The target was a protein called Lipoprotein, with this sequence: MLSTAATLAATTAPTHAAPPPAAPTPAPDPVVLDCSSKPQIRPEEYLLACGDGNNRLVDLRWNTWGNTATATGTDMVNDCRPYCAAGRFRPYPVTVTLSHPQPWPDHPDTHRYTTIRLLYTDTAPTPVPKDVTYKLVYDSPDTP

The starting minibinder had this sequence: MLSAEELEKRFDEIKKEYPDNDSVAGAFVVRFLGENFGISRFELNGYVPDQALKLAVKLAKENQ

Structure prediction before any mutation:
């Protein structure tokens, strides 16, 4: 008799512990809203100074885009000397971090970043610190 | 200093005069905040123009 029963105990684990939750579906990536509240993903340019256009990020190269987003690029800042219409845009190399995604009102399933950090890797535009954080203060879903 | 009502009126007039360039109305608000409240234009980074106006109106009302 050569059919030796393999001692493969089929261990039927009791279901005492609930199975782990199903693997979460990856959340959709957040967006960043531009000055016109249009969603952008990995934008190559981003206007920071929506009120007057005198501060914009250019040449953005995004390394990550998830719960936080990070990029390298250049902050182009008008020196406004003697006033902004006569000023010159000056380049400041910068690392950019978007963070704190929050639900975008009236857009189910979409989050938008609400915080932007600038870390200037050379000189910062006077009087801005080399490490500065701004809130992205978007339009309300309430119109006019 | 302009009153909150005059500020809103001037903002709307500028938007009508420059309908294709909201930055003109925005620049007016940025200057108002800097001149009257010492708010740096850099502190307004990340604000859309209507939100900068809302801040300016609030501060103007609080100082009348």
């Amino acid at each position: 008799m050569l059919s030796t029963a393999a001692t493969l105990a089929a261990t039927t684990a009791p279901t005492h512990a609930a199975p782990p939750p199903a693997a979460p579906t990856p959340a959709p990536d957040p967006v960043v809203l531009d000055c016109s509240s249009k969603p952008q993903i990995r934008p190559e340019e981003y206007l920071l100074a929506c009120g007057d256009g005198n501060n914009r990020l250019v040449d953005l190269r995004w390394n990550t885009w998830g719960n936080t987003a990070t990029a390298t690029g250049t902050d182009m800042v008008n020196d406004c000397r003697p006033y902004c219409a006569a000023g010159r845009f000056r380049p400041y190399p910068v690392t950019v971090t978007l963070s704190h995604p929050q639900p975008w009102p009236d857009h189910p399933d979409t989050h938008r970043y609400t915080t932007i950090r600038l870390l200037y890797t050379d000189t910062a535009p006077t009087p801005v610190p080399k490490d500065v954080t701004y809130k992205l203060v978007y339009d309300s879903p309430d119109t006019p | 200093m302009l009153s909150a009502e005059e500020l809103e009126k001037r903002f709307d007039e500028i938007k009508k005069e420059y309908p294709d360039n909201d930055s003109v109305a925005g620049a007016f608000v940025v200057r108002f905040l800097g001149e009257n409240f010492g708010i740096s234009r850099f502190e307004l980074n990340g604000y859309v123009p209507d939100q900068a106006l809302k801040l300016a109106v609030k501060l103007a009302k609080e100082n009348q």

All the structures and binding effects described here came from computational prediction, and none was measured in a laboratory.

## Trial 1: R41Q

We begin with R41Q. The binder's R41, in a loop, hydrogen-bonded to the backbone of target N78 and rested against target C80. The predicted outcome was a loss of affinity. The variant could not be placed reliably on the target, perhaps because glutamine lacks arginine's reach and charge. The starting design remained the running best.

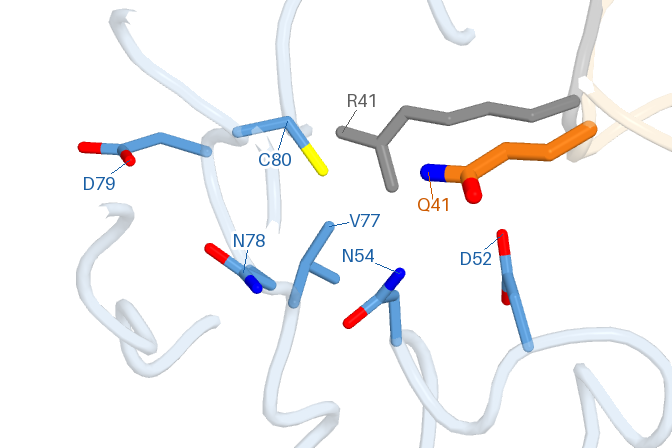
R41Q overlaid on the earlier pose, with the old side chain gray, the new one orange, and target residues including N78 and C80 blue. Dashes in these pictures mark polar contacts in a single prediction; the text goes by what most predictions agree on, which may be fewer bonds.

## Trial 2: R41L

R41L replaced the same arginine, the partner of target N78 and C80, with a hydrophobic residue. This was predicted to be strongly unfavorable, and it was dropped. No dependable pose emerged, but leucine's side chain cannot donate a hydrogen bond, which may explain the cost.

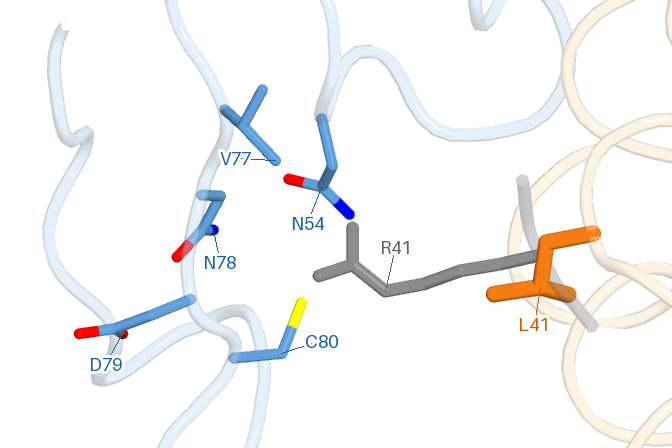
R41L overlaid on the earlier pose, near target N78, D79 and C80.

## Trial 3: S23F

S23F takes us to the binder's second helix, where serine only grazed target C50 and G51. The variant showed greatly improved predicted binding and became the running best.

The new ring lay against target L47, G51, D52 and G53, and other contacts rearranged. Target G51 traded its backbone hydrogen bond with binder A27 for one with binder Y47, and also met binder P49. Binder V30 gained contact with target D52, while binder N45 lost its packing and hydrogen bond with target Y134. The likely benefit was coverage: glycines leave a loop's backbone exposed, and a broad ring can cover surface that serine hardly reaches.

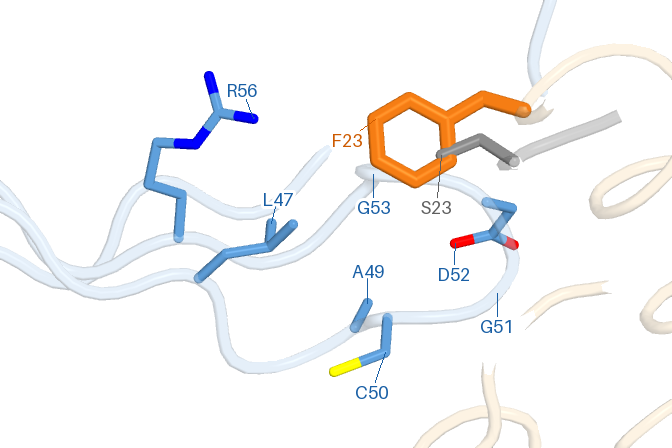
S23F beside target L47, G51, D52 and G53.

## Trial 4: G26Q

One helical turn along, G26Q added a side chain where the binder's glycine just brushed target G51 and D52. The effect on computed binding was strongly negative, so glycine stayed. There was no trustworthy complex to inspect, though the helix may have passed too close to the target to fit glutamine.

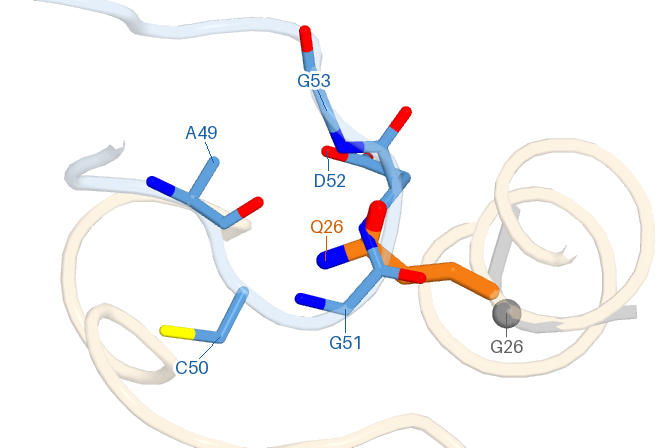
G26Q overlaid on the earlier pose, near target G51, D52 and G53.

## Trial 5: V30D

V30D changed a valine on the same helix that leaned on target D52. Put simply, the binder was predicted to stick much less tightly, and the mutation was discarded. Its placement became uncertain. Losing valine's packing probably hurt, and setting one aspartate beside another may have added repulsion.

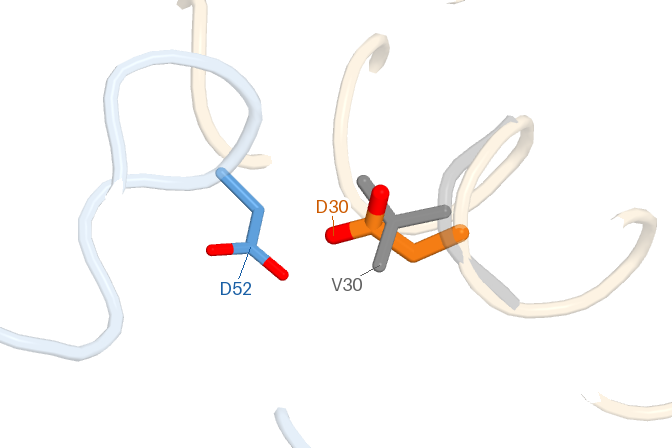
V30D overlaid on the earlier pose, beside target D52.

## Trial 6: P49S

In the binder's third helix, P49S replaced a proline that sat against target G51. The predicted outcome was a large loss of affinity, so proline was kept. No clear binding mode appeared. Proline's ring plausibly supplied both a contact surface and a stiffness that serine could not.

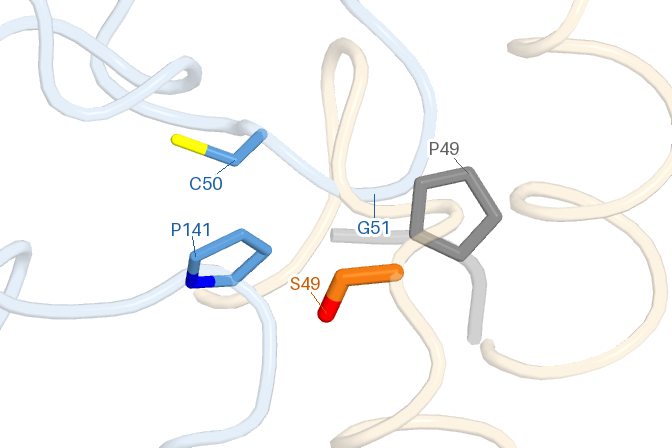
P49S overlaid on the earlier pose, near target C50, G51 and P141.

## Trial 7: F23V

F23V exchanged the binder's ring on target L47, G51, D52 and G53 for a small branched side chain. This was modelled as highly unfavorable, and F23 stayed. Valine reached only target D52, and the pose shifted. Binder Y47 and P49 lost their contacts with target G51, and binder Q51 left target P141. Apparently this position needed breadth as well as hydrophobicity.

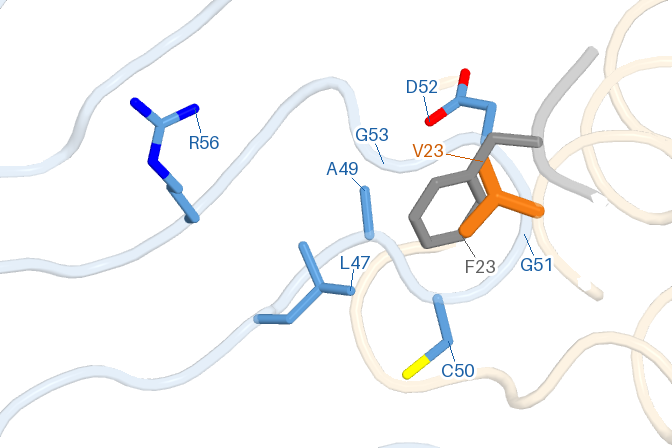
F23V beside target L47, G51, D52 and G53.

## Trial 8: F42V

F42V made the same exchange in the binder's loop, where phenylalanine nestled against target V77, P127 and V128. The variant showed sharply reduced predicted binding and was set aside. It had no convincing pose; valine was probably too short to span this hydrophobic patch.

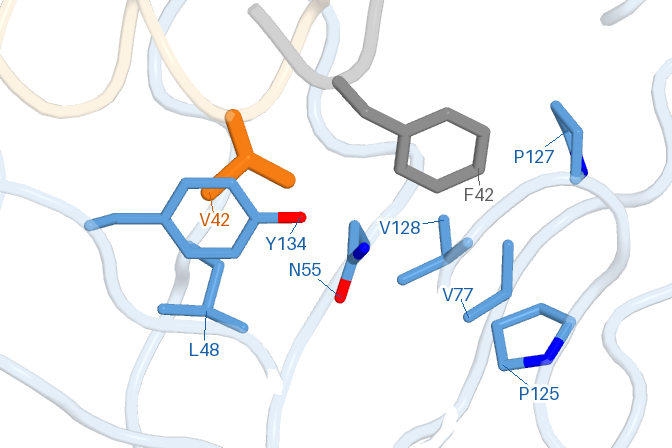
F42V beside target V77, P127 and V128.

## Trial 9: G26S

G26S put a small polar side chain on the binder glycine that skimmed target G51 and D52. The predicted effect on binding was strongly negative, and glycine again stayed. The docking was unresolved. With serine faring poorly as well as glutamine, there may have been little room for any side chain.

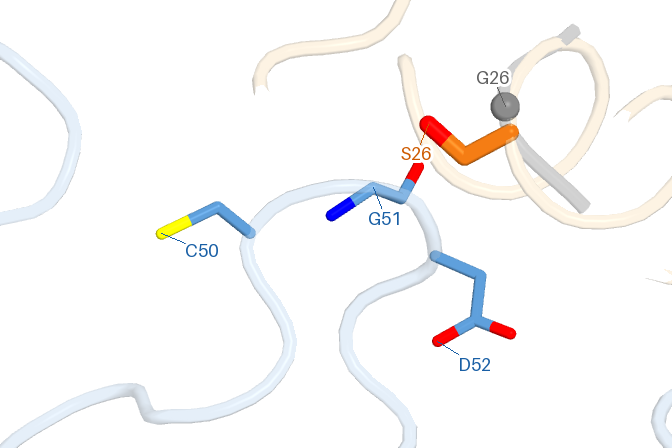
G26S overlaid on the earlier pose, near target C50, G51 and D52.

## Trial 10: R41Q

R41Q came up again, now in the binder carrying F23, where arginine still engaged target N78 and C80. This binder was expected to hold on far less tightly than the running best, and it was dropped. Its pose was again uncertain, suggesting that the ring had not made arginine's hydrogen bond dispensable.

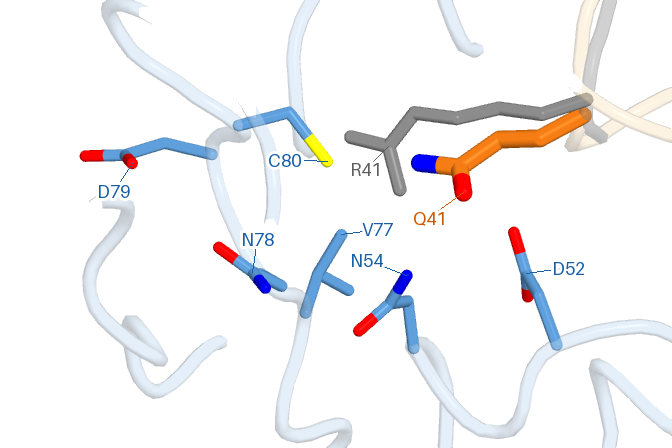
R41Q beside target N78, D79 and C80.

## Trial 11: Q51L

Q51L altered a glutamine in the binder's third helix that touched target P141. The computed outcome was a large loss of affinity, so glutamine remained. Yet leucine contacted target Y138, D139, S140 and P141, and binder V30 picked up target G51. These contacts did not explain the loss, a reminder that touching more of a target need not improve a design.

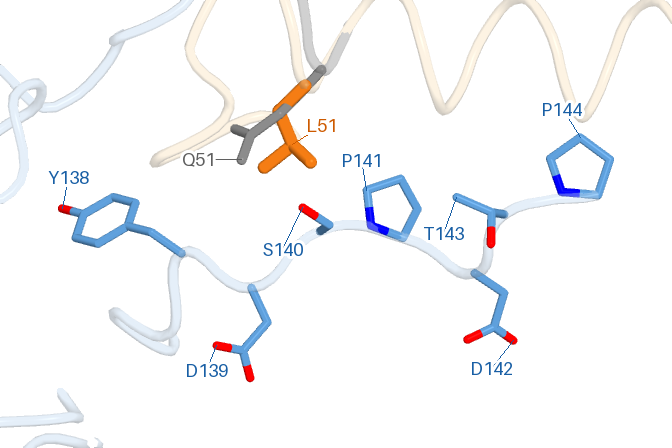
Q51L beside target Y138, D139, S140 and P141.

## Trial 12: G46L

G46L changed a glycine in the binder's loop whose backbone hydrogen-bonded to that of target L48. The prediction was strongly unfavorable, and the mutation was not kept. Leucine touched target L136, but the pose moved and the hydrogen bond disappeared. Its branched shape may have fitted only at the expense of that backbone pairing.

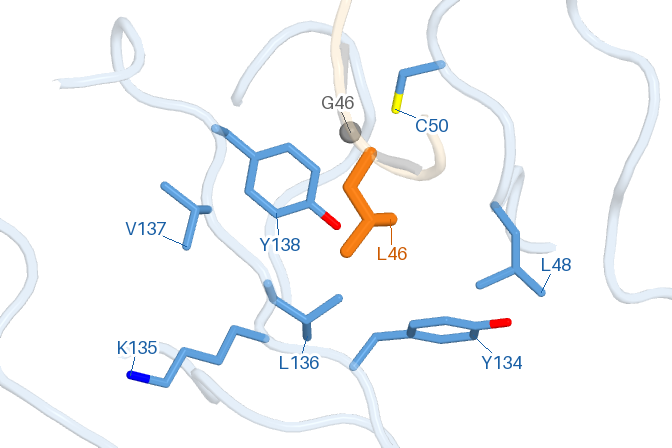
G46L beside target L48, Y134 and L136.

## Trial 13: V30A

V30A trimmed the binder valine lying against target D52 to a methyl group. The variant showed much weaker modelled binding, so valine stayed. No reliable arrangement was found. Since alanine adds no charge, the result suggested that valine's bulk mattered in itself.

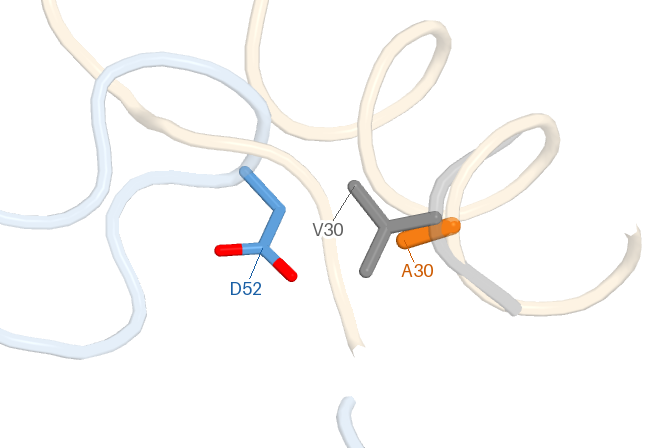
V30A overlaid on the earlier pose, beside target D52.

## Trial 14: N45R

N45R placed a long, positive side chain in the binder's loop, where asparagine rested on target L48. The effect on predicted binding was strongly negative, and the running best stood. Arginine lay against target Y134 and hydrogen-bonded to the backbone of target K135. That apparently did not compensate for leaving target L48, or for binder Q51 losing target P141.

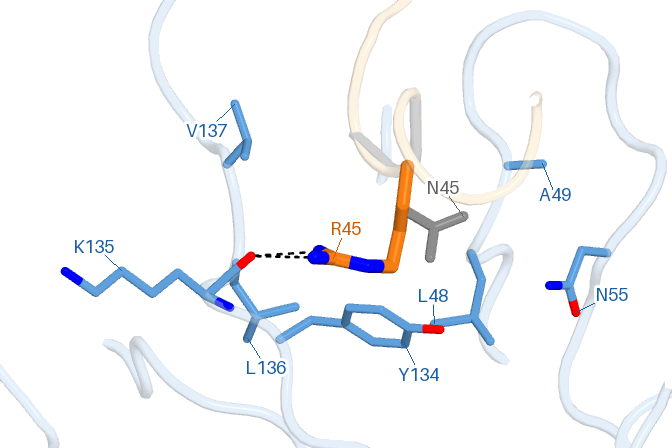
N45R beside target L48, Y134 and K135.

## Trial 15: Q51F

Q51F introduced a ring where the binder's glutamine met target P141. In plain terms, the binder was predicted to grip far more weakly, and glutamine was retained. The complex was too uncertain to interpret, but together with Q51L, this hinted that the polar, acidic stretch around target P141 disfavored hydrophobic partners.

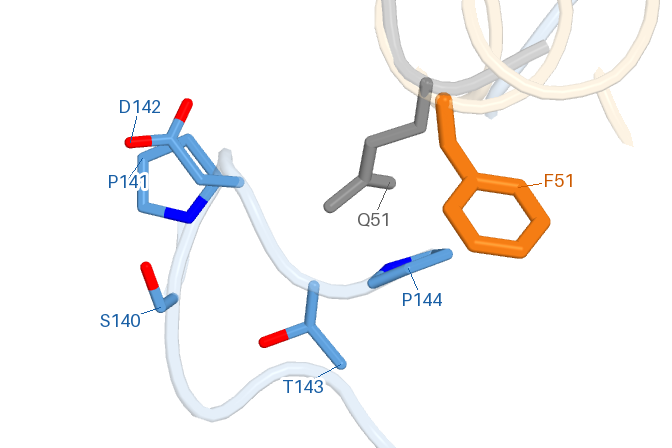
Q51F overlaid on the earlier pose, near target S140, P141 and D142.

## Trial 16: V48M

V48M lengthened a binder loop residue that made only glancing contact with target C35, C50 and G51. The predicted outcome was a steep loss of affinity, so valine remained. Without a credible pose the cause was unclear, although methionine may have been too long for the space.

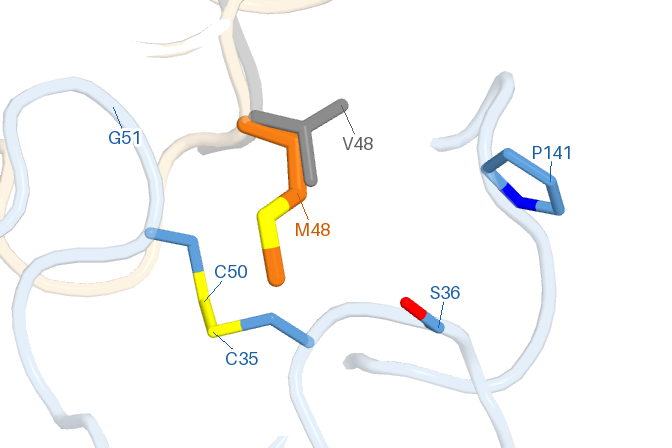
V48M overlaid on the earlier pose, near target C35, C50 and G51.

## Trial 17: N45K

N45K swapped the binder asparagine on target L48 for lysine. This was computed to be very unfavorable and was discarded. The variant found no well-defined position. Like arginine, lysine is long and positive, which may suit the nonpolar target L48 less well than a compact, neutral residue.

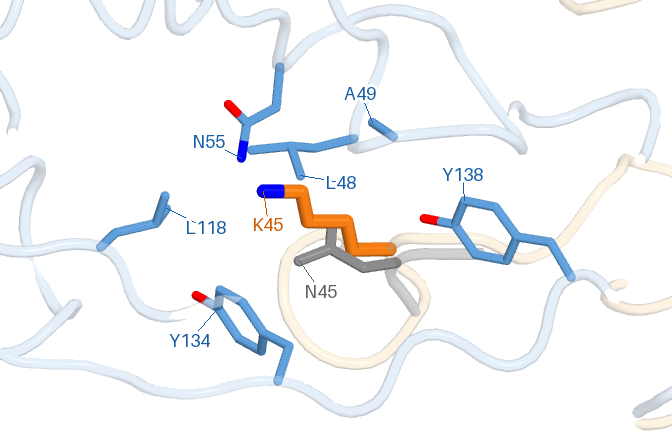
N45K overlaid on the earlier pose, near target L48 and Y134.

## Trial 18: V30E

V30E put glutamate in place of the binder valine contacting target D52. The variant showed greatly reduced predicted binding and was not carried forward. Its contacts could not be assigned. As with aspartate, charge repulsion may have compounded the loss of valine's fit.

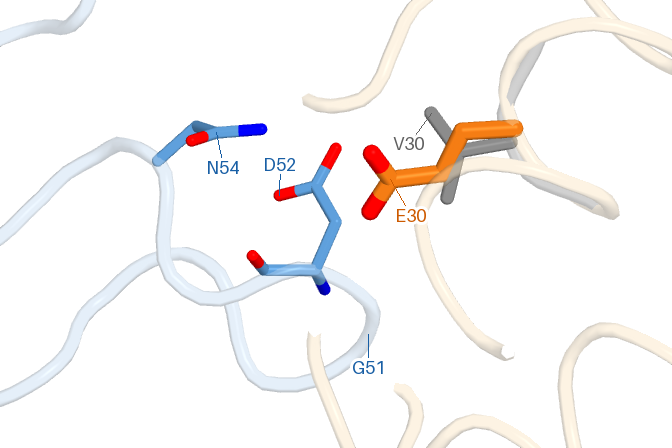
V30E overlaid on the earlier pose, near target G51, D52 and N54.

## Trial 19: G46F

G46F added an aromatic ring to the binder glycine paired with the backbone of target L48. The effect on predicted binding was positive, and this became the running best. Phenylalanine preserved the backbone hydrogen bond while settling against target L48, I116, Y134 and L136, and binder F42 gained contact with target P125. Unlike leucine, the flat ring apparently fitted this hydrophobic surface without pulling the backbones apart.

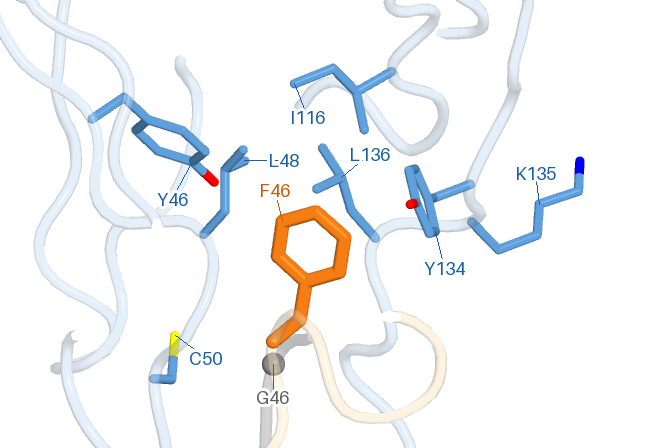
G46F beside target L48, I116, Y134 and L136.

## The overall best and its lessons

The best design was S23F/G46F, predicted to bind far better than the start, with a confidently modelled interface.

Its sequence was: MLSAEELEKRFDEIKKEYPDNDFVAGAFVVRFLGENFGISRFELNFYVPDQALKLAVKLAKENQ

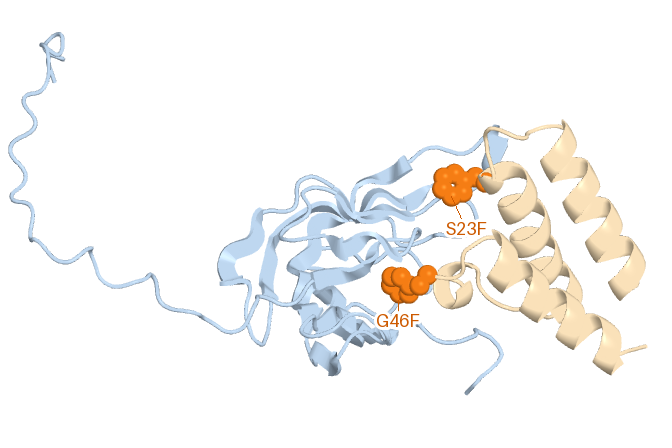
The final complex, with the target pale blue, the binder pale orange, and the side chains introduced by S23F/G46F as orange spheres.

So what did this target want from a binder? The predictions favored aromatic rings at binder positions 23, 42 and 46. F23 covered target L47 and the loop from G51 to G53, F42 lay on target V77, P125, P127 and V128, and F46 met target L48, I116, Y134 and L136.

They also favored hydrogen bonds to the target's backbone, from the side chain of binder R41 to target N78, and from the backbones of binder F46 and Y47 to target L48 and G51, respectively. In the final model, binder N45 also bonded to target Y134, and binder K54 to target S140. Around these, the binder did best with glycine at 26, compact valines at 30 and 48, proline at 49, and neutral amides at 45 and 51.

The predictions argued against shrinking the binder's rings at 23 and 42, giving up R41, or placing acids opposite target D52. They likewise disfavored long positive side chains at binder position 45, leucine at 46 and hydrophobic residues at 51. Added bulk was favored only where a flat ring covered open target surface and the binder's loop stayed paired with the target's backbone.